Student: The target is a DUF2867 domain-containing protein from Flavobacteriaceae, possibly just one domain: MKVKLEDTPDTSGIKHALSKVDFKDTFSTTNHVHSLDTIMTMIFGTMPRWVMYLMDLRNALVKRLGLETVNPRDFDEQTKIGDENAFFKIYSREKNEIVLGADDKHLNFRVSIYNSNAPKHNIKVTTLVEYNNLLGKVYMGVIKPFHVLVVKHMVKQAYHIEKNLI

The starting binder is a nanobody: QVQLQESGGGLVQPGGSLRLSCAASGDVSSILVIGWYRQSPGKQRELVATINKFGYAIHVYSVKGRFTISRENAKNAWYLQMNSLKPEDTGVYYCHAYARGNRFSWGQGTQVTVSS

This is the structural model for those sequences.
Amino acid sequence: MKVKLEDTPDTSGIKHALSKVDFKDTFSTTNHVHSLDTIMTMIFGTMPRWVMYLMDLRNALVKRLGLETVNPRDFDEQTKIGDENAFFKIYSREKNEIVLGADDKHLNFRVSIYNSNAPKHNIKVTTLVEYNNLLGKVYMGVIKPFHVLVVKHMVKQAYHIEKNLI
Amino acid sequence: QVQLQESGGGLVQPGGSLRLSCAASGDVSSILVIGWYRQSPGKQRELVATINKFGYAIHVYSVKGRFTISRENAKNAWYLQMNSLKPEDTGVYYCHAYARGNRFSWGQGTQVTVSS
């Protein structure tokens, strides 16, 4: 299979990604050709239009249902409407692991992209979530099925087998 | 295939600003992601920021307050606005494109020097 669900690896980046981990999953694929920065670009850049539609629908539902009871004075002063489009940061970069993510009022998340150097399924993409309040937990519970669909598709786009023999 | 041309580099004092430009030609509609990389003296080329075709961006280490990636679709151009520049930002900045069919392109690079 191009993408496989796995147990989360024990890496330095994952260990230090969040102070508390309330949710985690790991999907793996095979790529021995590209650097981690390139693999991150492939995952990020191949987001299909149906994923964008789902994200727009999810945001509209969250707004209408009032699941986000953010104080009106701050969706967080750091996260203004214009800043929502620059929502991922790289928190650490090591030879075999990149950790990126974002924080908001209701939950913090990290994504670890780790190269184990194994012959197959060497690229391990781990999602880690920390809930900051009950609304963050409820929100994550609502979006979890969409998360699984989206992440599997995006990790699949990082799959690459080099056709050059030797 | 996509061709990329960077411009806007130069010498600037600490605390100053520069705006780098990346102009794309060729099969521009195939571009999925544009990224800015930099190579400091004696180091490997590293990612600074990316933006995908939907306008979603990633920035390296808290550069959101200093560096901003953007695009101008009418000109097939992408920009890296660099504010509050520090000497450690010195290096050659490269535009990089990831396109459909797992195709990648690099520009030639533009030098940025931050010194007093």
């Amino acid at each position: 299979m191009k993408v496989k669900l796995e147990d989360t690896p024990d890496t330095s980046g994952i260990k230090h990604a969040l102070s508390k981990v309330d949710f985690k999953d790991t999907f793996s694929t095979t790529n021995h050709v590209h650097s981690l920065d390139t693999i991150m670009t492939m995952i990020f850049g191949t987001m299909p239009r149906w994923v964008m539609y789902l994200m727009d629908l999810r945001n509209a539902l969250v707004k209408r249902l009032g699941l986000e009871t953010v104080n009106p004075r701050d969706f967080d002063e750091q996260t203004k409407i214009g800043d929502e489009n620059a929502f991922f940061k790289i928190y650490s970069r090591e030879k075999n692991e990149i950790v990126l993510g974002a924080d908001d009022k209701h939950l913090n998340f990290r994504v670890s992209i780790y190269n184990s150097n194994a012959p197959k399924h060497n690229i391990k993409v781990t999602t880690l979530v920390e809930y900051n309040n009950l609304l963050g937990k409820v929100y994550m519970g609502v979006i979890k099925p969409f998360h699984v669909l989206v992440v599997k598709h995006m990790v699949k786009q990082a799959y690459h087998i080099e056709k050059n023999l030797i | 295939q996509v061709q990329l041309q960077e411009s806007g580099g130069g010498l600037v004092q600490p605390g100053g600003s520069l705006r780098l430009s990346c102009a794309a030609s060729g099969d521009v509609s195939s571009i999925l992601v544009i990224g800015w990389y930099r190579q400091s003296p004696g180091k490997q080329r590293e990612l600074v920021a990316t933006i995908n075709k939907f306008g979603y961006a990633i920035h390296v280490y808290s550069v959101k307050g200093r560096f901003t990636i953007s695009r101008e679709n009418a000109k097939n151009a992408w920009y890296l606005q660099m504010n509050s520049l520090k000497p450690e930002d010195t290096g050659v900045y490269y535009c990089h494109a990831y396109a459909r069919g797992n195709r990648f392109s690099w520009g030639q690079g533009t030098q940025v020097t931050v010194s007093s």

Where do they meet?

Tutor: Binder CDR2 pairs with the target strand at F88 and I90 and covers a hydrophobic patch around target F44. CDR1 and CDR3 lie against the target helix bearing T41 and M42. Numbering is sequential along each chain, without an antibody scheme. All structures and binding effects here, however plausible, are predicted rather than measured.

Student: Call the best design so far the template. What does the binder mutation V33Y do?

Tutor: This variant ranks far worse. V33 in CDR1 rests against target T41 and G45, and with tyrosine there is no reliable pose. The ring probably cannot fit so near the helix.

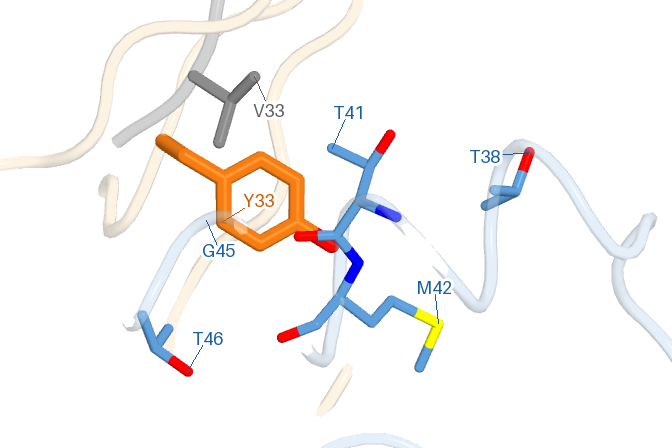
V33Y near target T41 and G45, with the old side chain gray, the new one orange and target residues blue. The close-ups each come from a single predicted structure, whose polar contacts are dashed; a bond that most other predictions lack is treated as absent in the text.

Student: And L32I, next door?

Tutor: It ranks worse. L32 only grazes target G45 and T46, yet the variant cannot be placed confidently. Branching nearer the backbone may disturb CDR1.

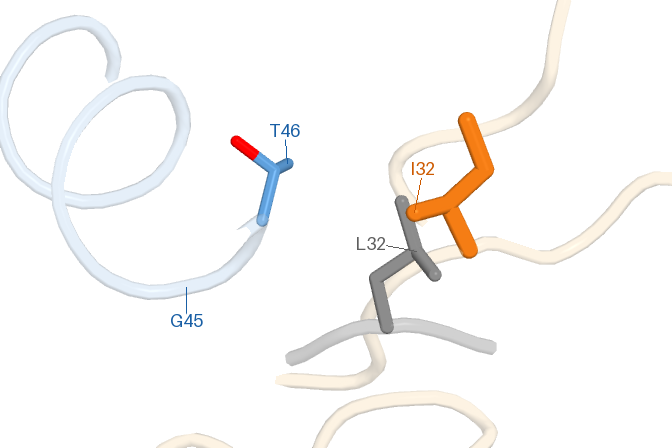
L32I beside target G45 and T46.

Student: What about F54W in CDR2?

Tutor: The ranking hardly moves, so the template stays. Either ring lies against target R49 and M52, although the pose shifts and binder H59 loses its backbone hydrogen bond with target F88.

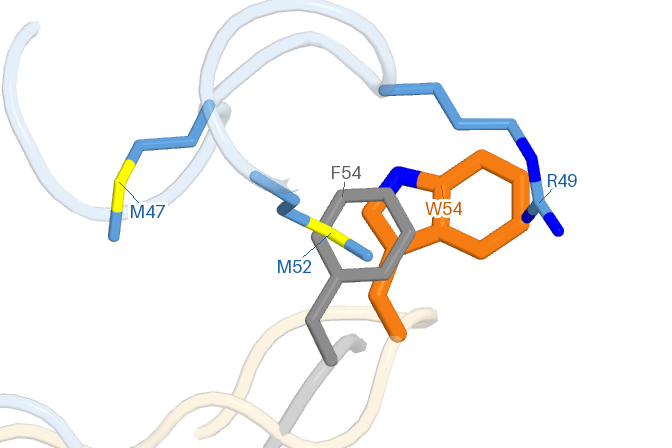
F54W with target M47, R49 and M52.

Student: How does F104R in CDR3 fare?

Tutor: Far worse. F104 contacts target H34, T38 and M42, while the arginine variant has no dependable pose. A flexible, charged side chain likely makes a poor substitute for a ring covering methionine.

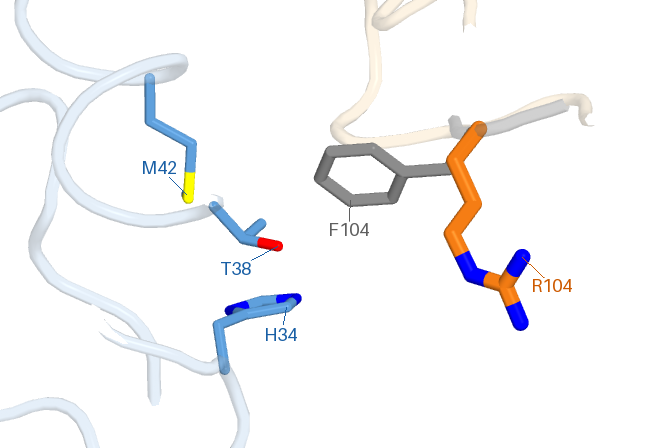
F104R laid onto the earlier pose, with target H34, T38 and M42.

Student: What does L32N do?

Tutor: It ranks worse, and its placement is uncertain. Leucine's faint contact with target G45 and T46 explains little. Since both a polar and a hydrophobic replacement lose ground, leucine's shape may support the loop.

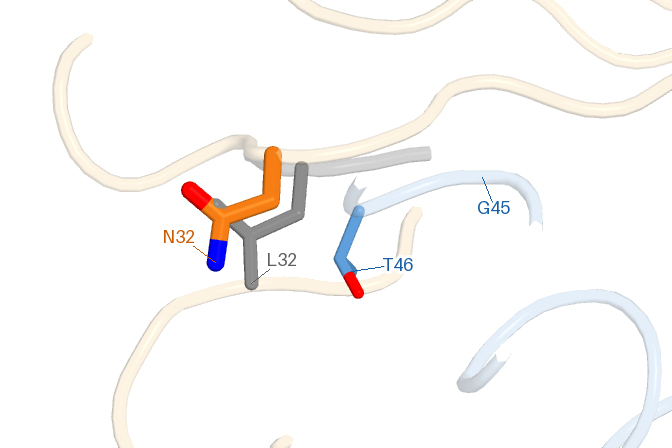
L32N beside target G45 and T46.

Student: And I58T in CDR2?

Tutor: That ranks far worse. I58 nestles among target M40, F44, F88 and I90, and no trustworthy pose emerges with threonine. Being smaller and polar, it presumably underfills this greasy pocket and buries a hydroxyl.

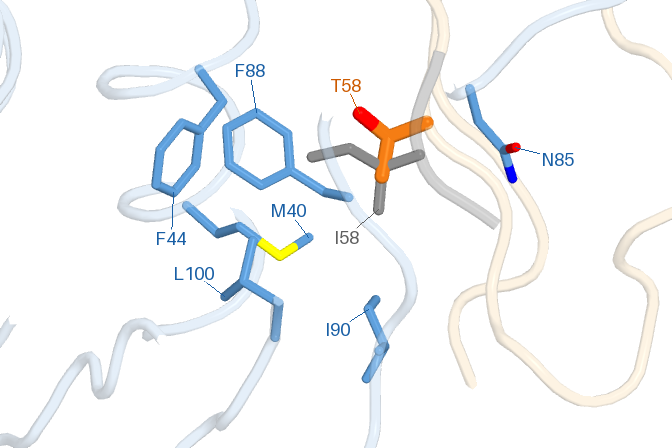
I58T among target M40, F44, F88 and I90.

Student: What about its neighbor, A57I?

Tutor: It ranks better and becomes the template. Alanine merely brushes the target, whereas isoleucine reaches target T79 and forms a backbone hydrogen bond with F88. The pose shifts, bringing binder H59 against target K89 and binder T68 against target K80, while the bonds from binder N52 to target F44 and binder H59 to target F88 disappear. Isoleucine's bulk and preference for strands may both help.

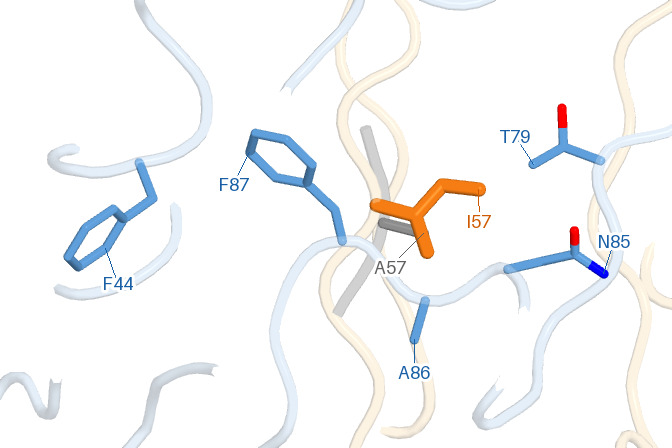
A57I with target F44, T79, A86 and F87.

Student: With I57 in place, what does Y98D do?

Tutor: The variant ranks far worse, with no convincing pose. Y98 in CDR3 covers target T41, M42 and T46. Aspartate probably gives up that coverage and brings a charge with no partner.

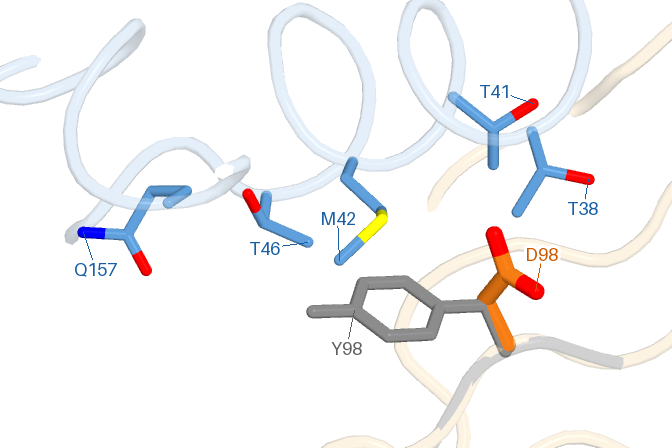
Y98D laid onto the earlier pose, with target T41, M42 and T46.

Student: And A99L?

Tutor: It ranks worse. Neither residue touches the target consistently, so the effect may be indirect, through CDR3's shape. Binder Y98 loses target T41 and binder H59 loses target K89, although binder L47 gains target M40 and binder N102 bonds to target H160.

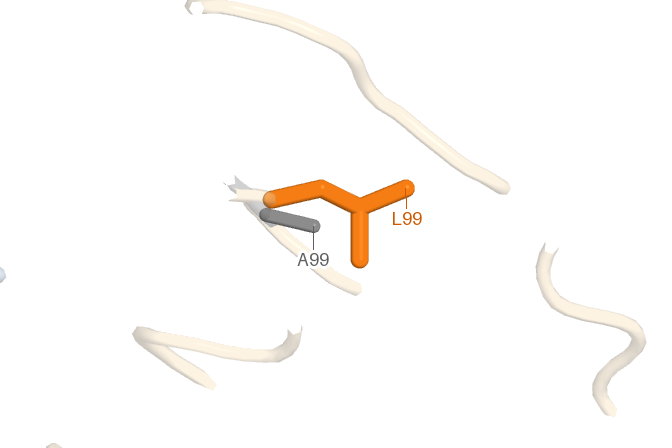
A99L, with no target residue close enough to draw.

Student: How about I51H in CDR2?

Tutor: Worse than the template. A marginal contact with target T79 vanishes, binder Y56 leaves target P72, and binder Y98 leaves target T41. Isoleucine may help by bracing the nanobody itself.

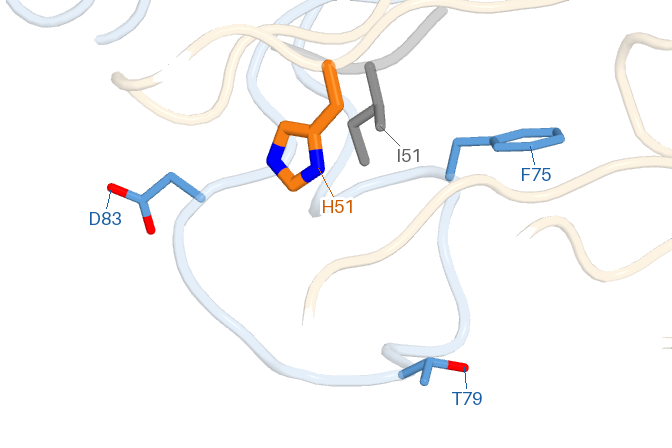
I51H with target F75, T79 and D83.

Student: What does L32I do on the current template?

Tutor: Again it ranks worse. Both residues now contact target T46, but binder I57 loses its backbone bond with target F88. Binder Y56 and T68 also lose contacts, while binder L47 gains target M40. That fits the idea that leucine's shape matters beyond its own contacts.

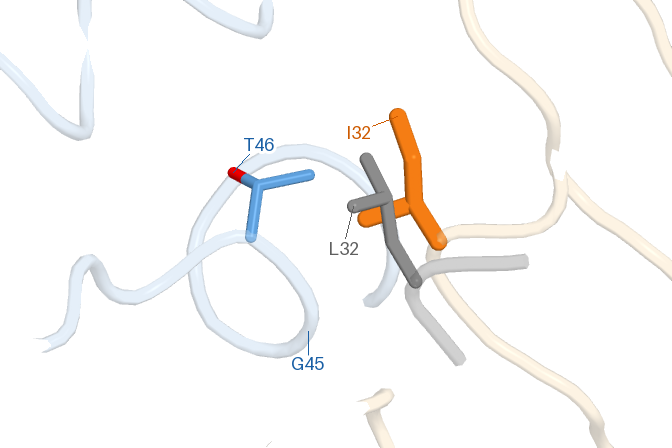
L32I near target G45 and T46.

Student: And G55W in CDR2?

Tutor: This one ranks worse. Glycine skims target F75, while tryptophan lies against F75 and E77, and binder H59 and T68 gain contacts too. The contacts don't explain the result; perhaps the turn needs glycine's backbone freedom.

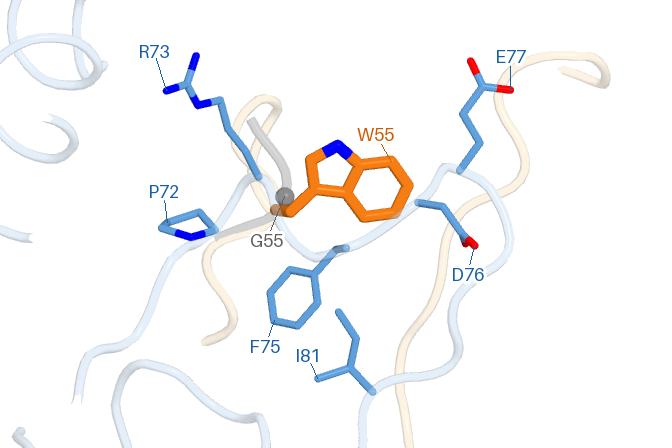
G55W with target P72, F75, E77 and I81.

Student: What happens with Y98W?

Tutor: It ranks far worse. Tyrosine's contacts with target T41, M42 and T46 give way to an uncertain pose. Taken with Y98D, this suggests a need for tyrosine's particular size and shape, which being aromatic doesn't guarantee.

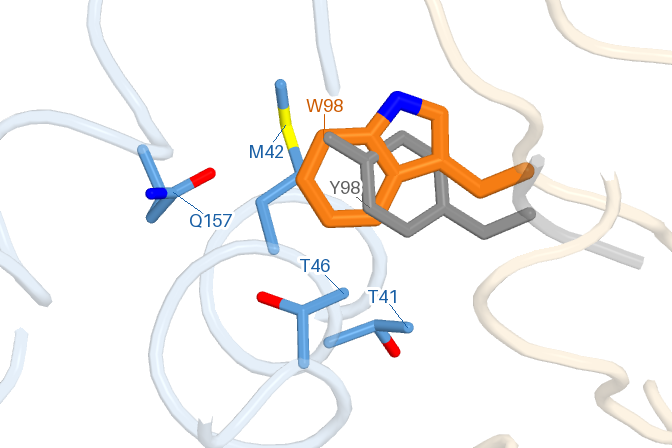
Y98W with target T41, M42, T46 and Q157.

Student: And N102Q, also in CDR3?

Tutor: It ranks better and joins I57 in the template. Asparagine scarcely reaches target M42, Q157 and H160. Glutamine rests on M42 and hydrogen-bonds to H160 and the backbone of Q157 and Y159, so the extra methylene seems to bring the amide within range. Binder H59 also regains its bond with target F88, and target F87 trades binder Y56 for I57.

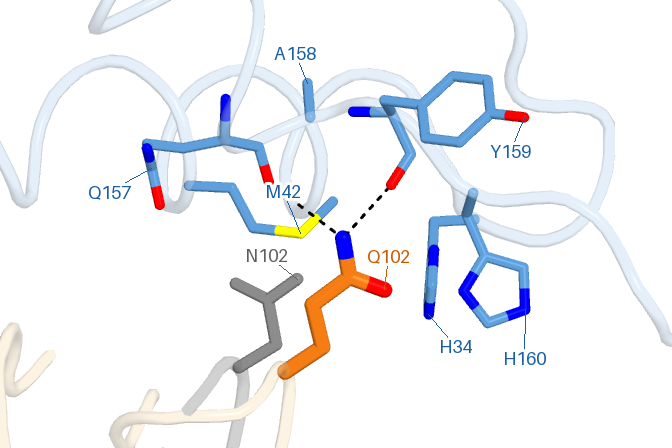
N102Q with target M42, Q157, Y159 and H160.

Student: What about N52E in CDR2?

Tutor: That variant ranks far worse. N52 hydrogen-bonds to the backbone of target F44, whereas glutamate bonds to target S35 and T38 in a different pose. A carboxylate cannot donate a hydrogen bond as an amide does, which may make the original arrangement untenable.

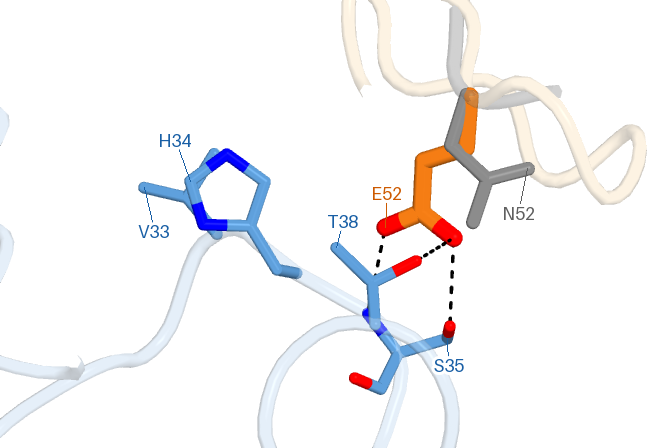
N52E with the old binder laid onto the new pose, near target H34, S35 and T38.

Student: How does Y56F fare?

Tutor: It ranks better, and the template takes it up. In the previous template, Y56 touches target M47, P48, R49, M52 and A86, with hydrogen bonds to the backbone of P48, R49 and M52. Phenylalanine gives up those bonds and settles among target F44, M47, M52, F87 and F88. Binder N52 gains a bond to the backbone of target M47, while binder I58 loses target F88. Removing the hydroxyl probably lets the ring sit better in the hydrophobic patch.

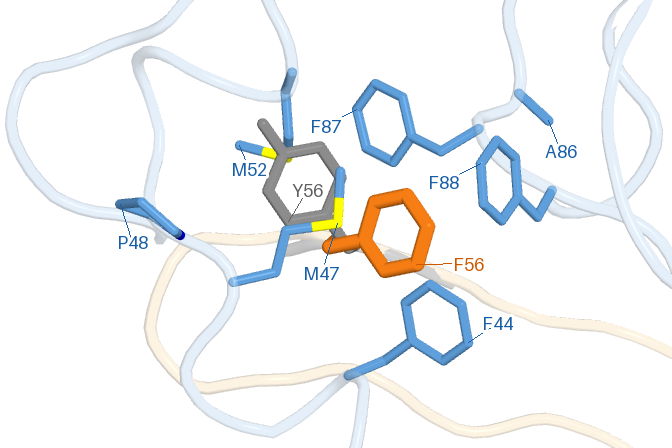
Y56F among target F44, M47, M52, F87 and F88.

Student: And F54Y?

Tutor: It ranks about level, so F54 stays. Phenylalanine now lies on target T46, M47 and P48, while tyrosine only brushes M47, P48 and R49. Close packing here appears to matter little.

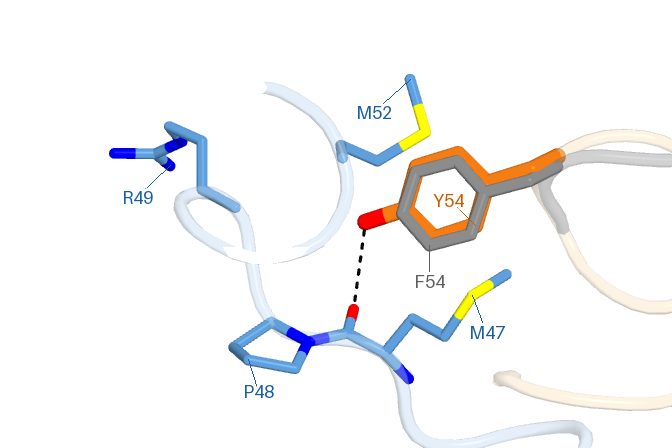
F54Y with the old binder laid onto the new pose, near target M47, P48 and R49.

Student: What about F54M?

Tutor: The rank is essentially unchanged, and the template is kept. Methionine exchanges target T46, M47 and P48 for R49 and M52. Binder N52 loses its bond to target M47, and binder F56 loses target M52. Apparently this position doesn't require a ring.

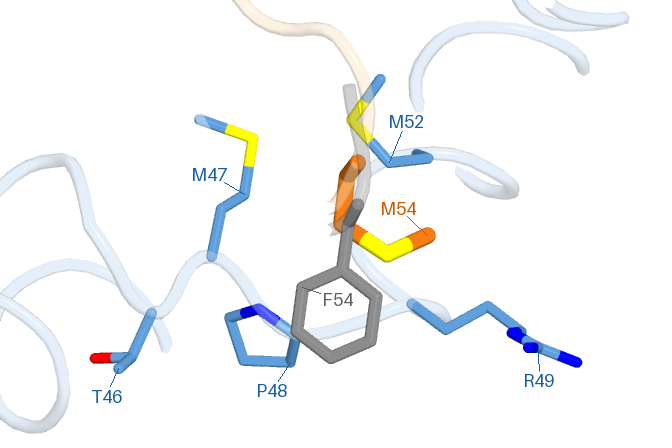
F54M with target T46, M47, P48, R49 and M52.

Student: Which design is best overall?

Tutor: The one carrying A57I, N102Q and Y56F, which ranks far better than the start and has a confidently predicted interface: QVQLQESGGGLVQPGGSLRLSCAASGDVSSILVIGWYRQSPGKQRELVATINKFGFIIHVYSVKGRFTISRENAKNAWYLQMNSLKPEDTGVYYCHAYARGQRFSWGQGTQVTVSS

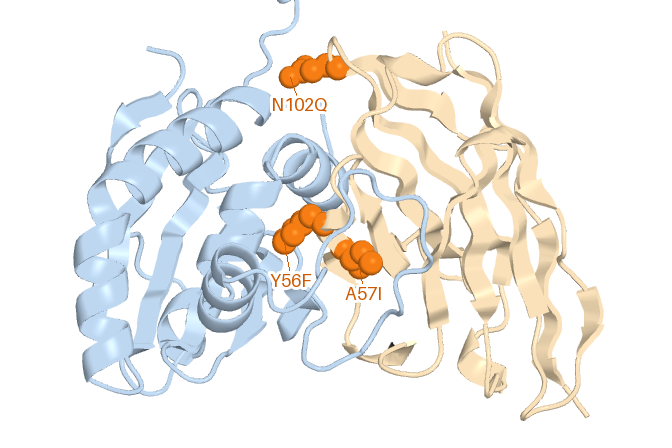
The final complex, with the target pale blue, the binder pale orange and the side chains that differ from the start as orange spheres.

Student: So what does this target want from a binder?

Tutor: The predictions favor a CDR2 that pairs with the target strand through the backbones of I57 and H59, while nonpolar F56 and I58 fill the patch around target F44. They favor amides that reach the target backbone: binder N52 for target F44 and M47, and the longer Q102 for target Q157 and Y159. Against the target helix, they prefer a small V33 and the rings of Y98 and F104.

Binder position 54 tolerates several large, mostly hydrophobic side chains, but L32, I51, G55 and A99 seem best kept despite their sparse contacts. The predictions disfavor the bulkier rings tried at binder positions 33, 55 and 98, a small polar residue at 58, and the charges tried at 52, 98 and 104.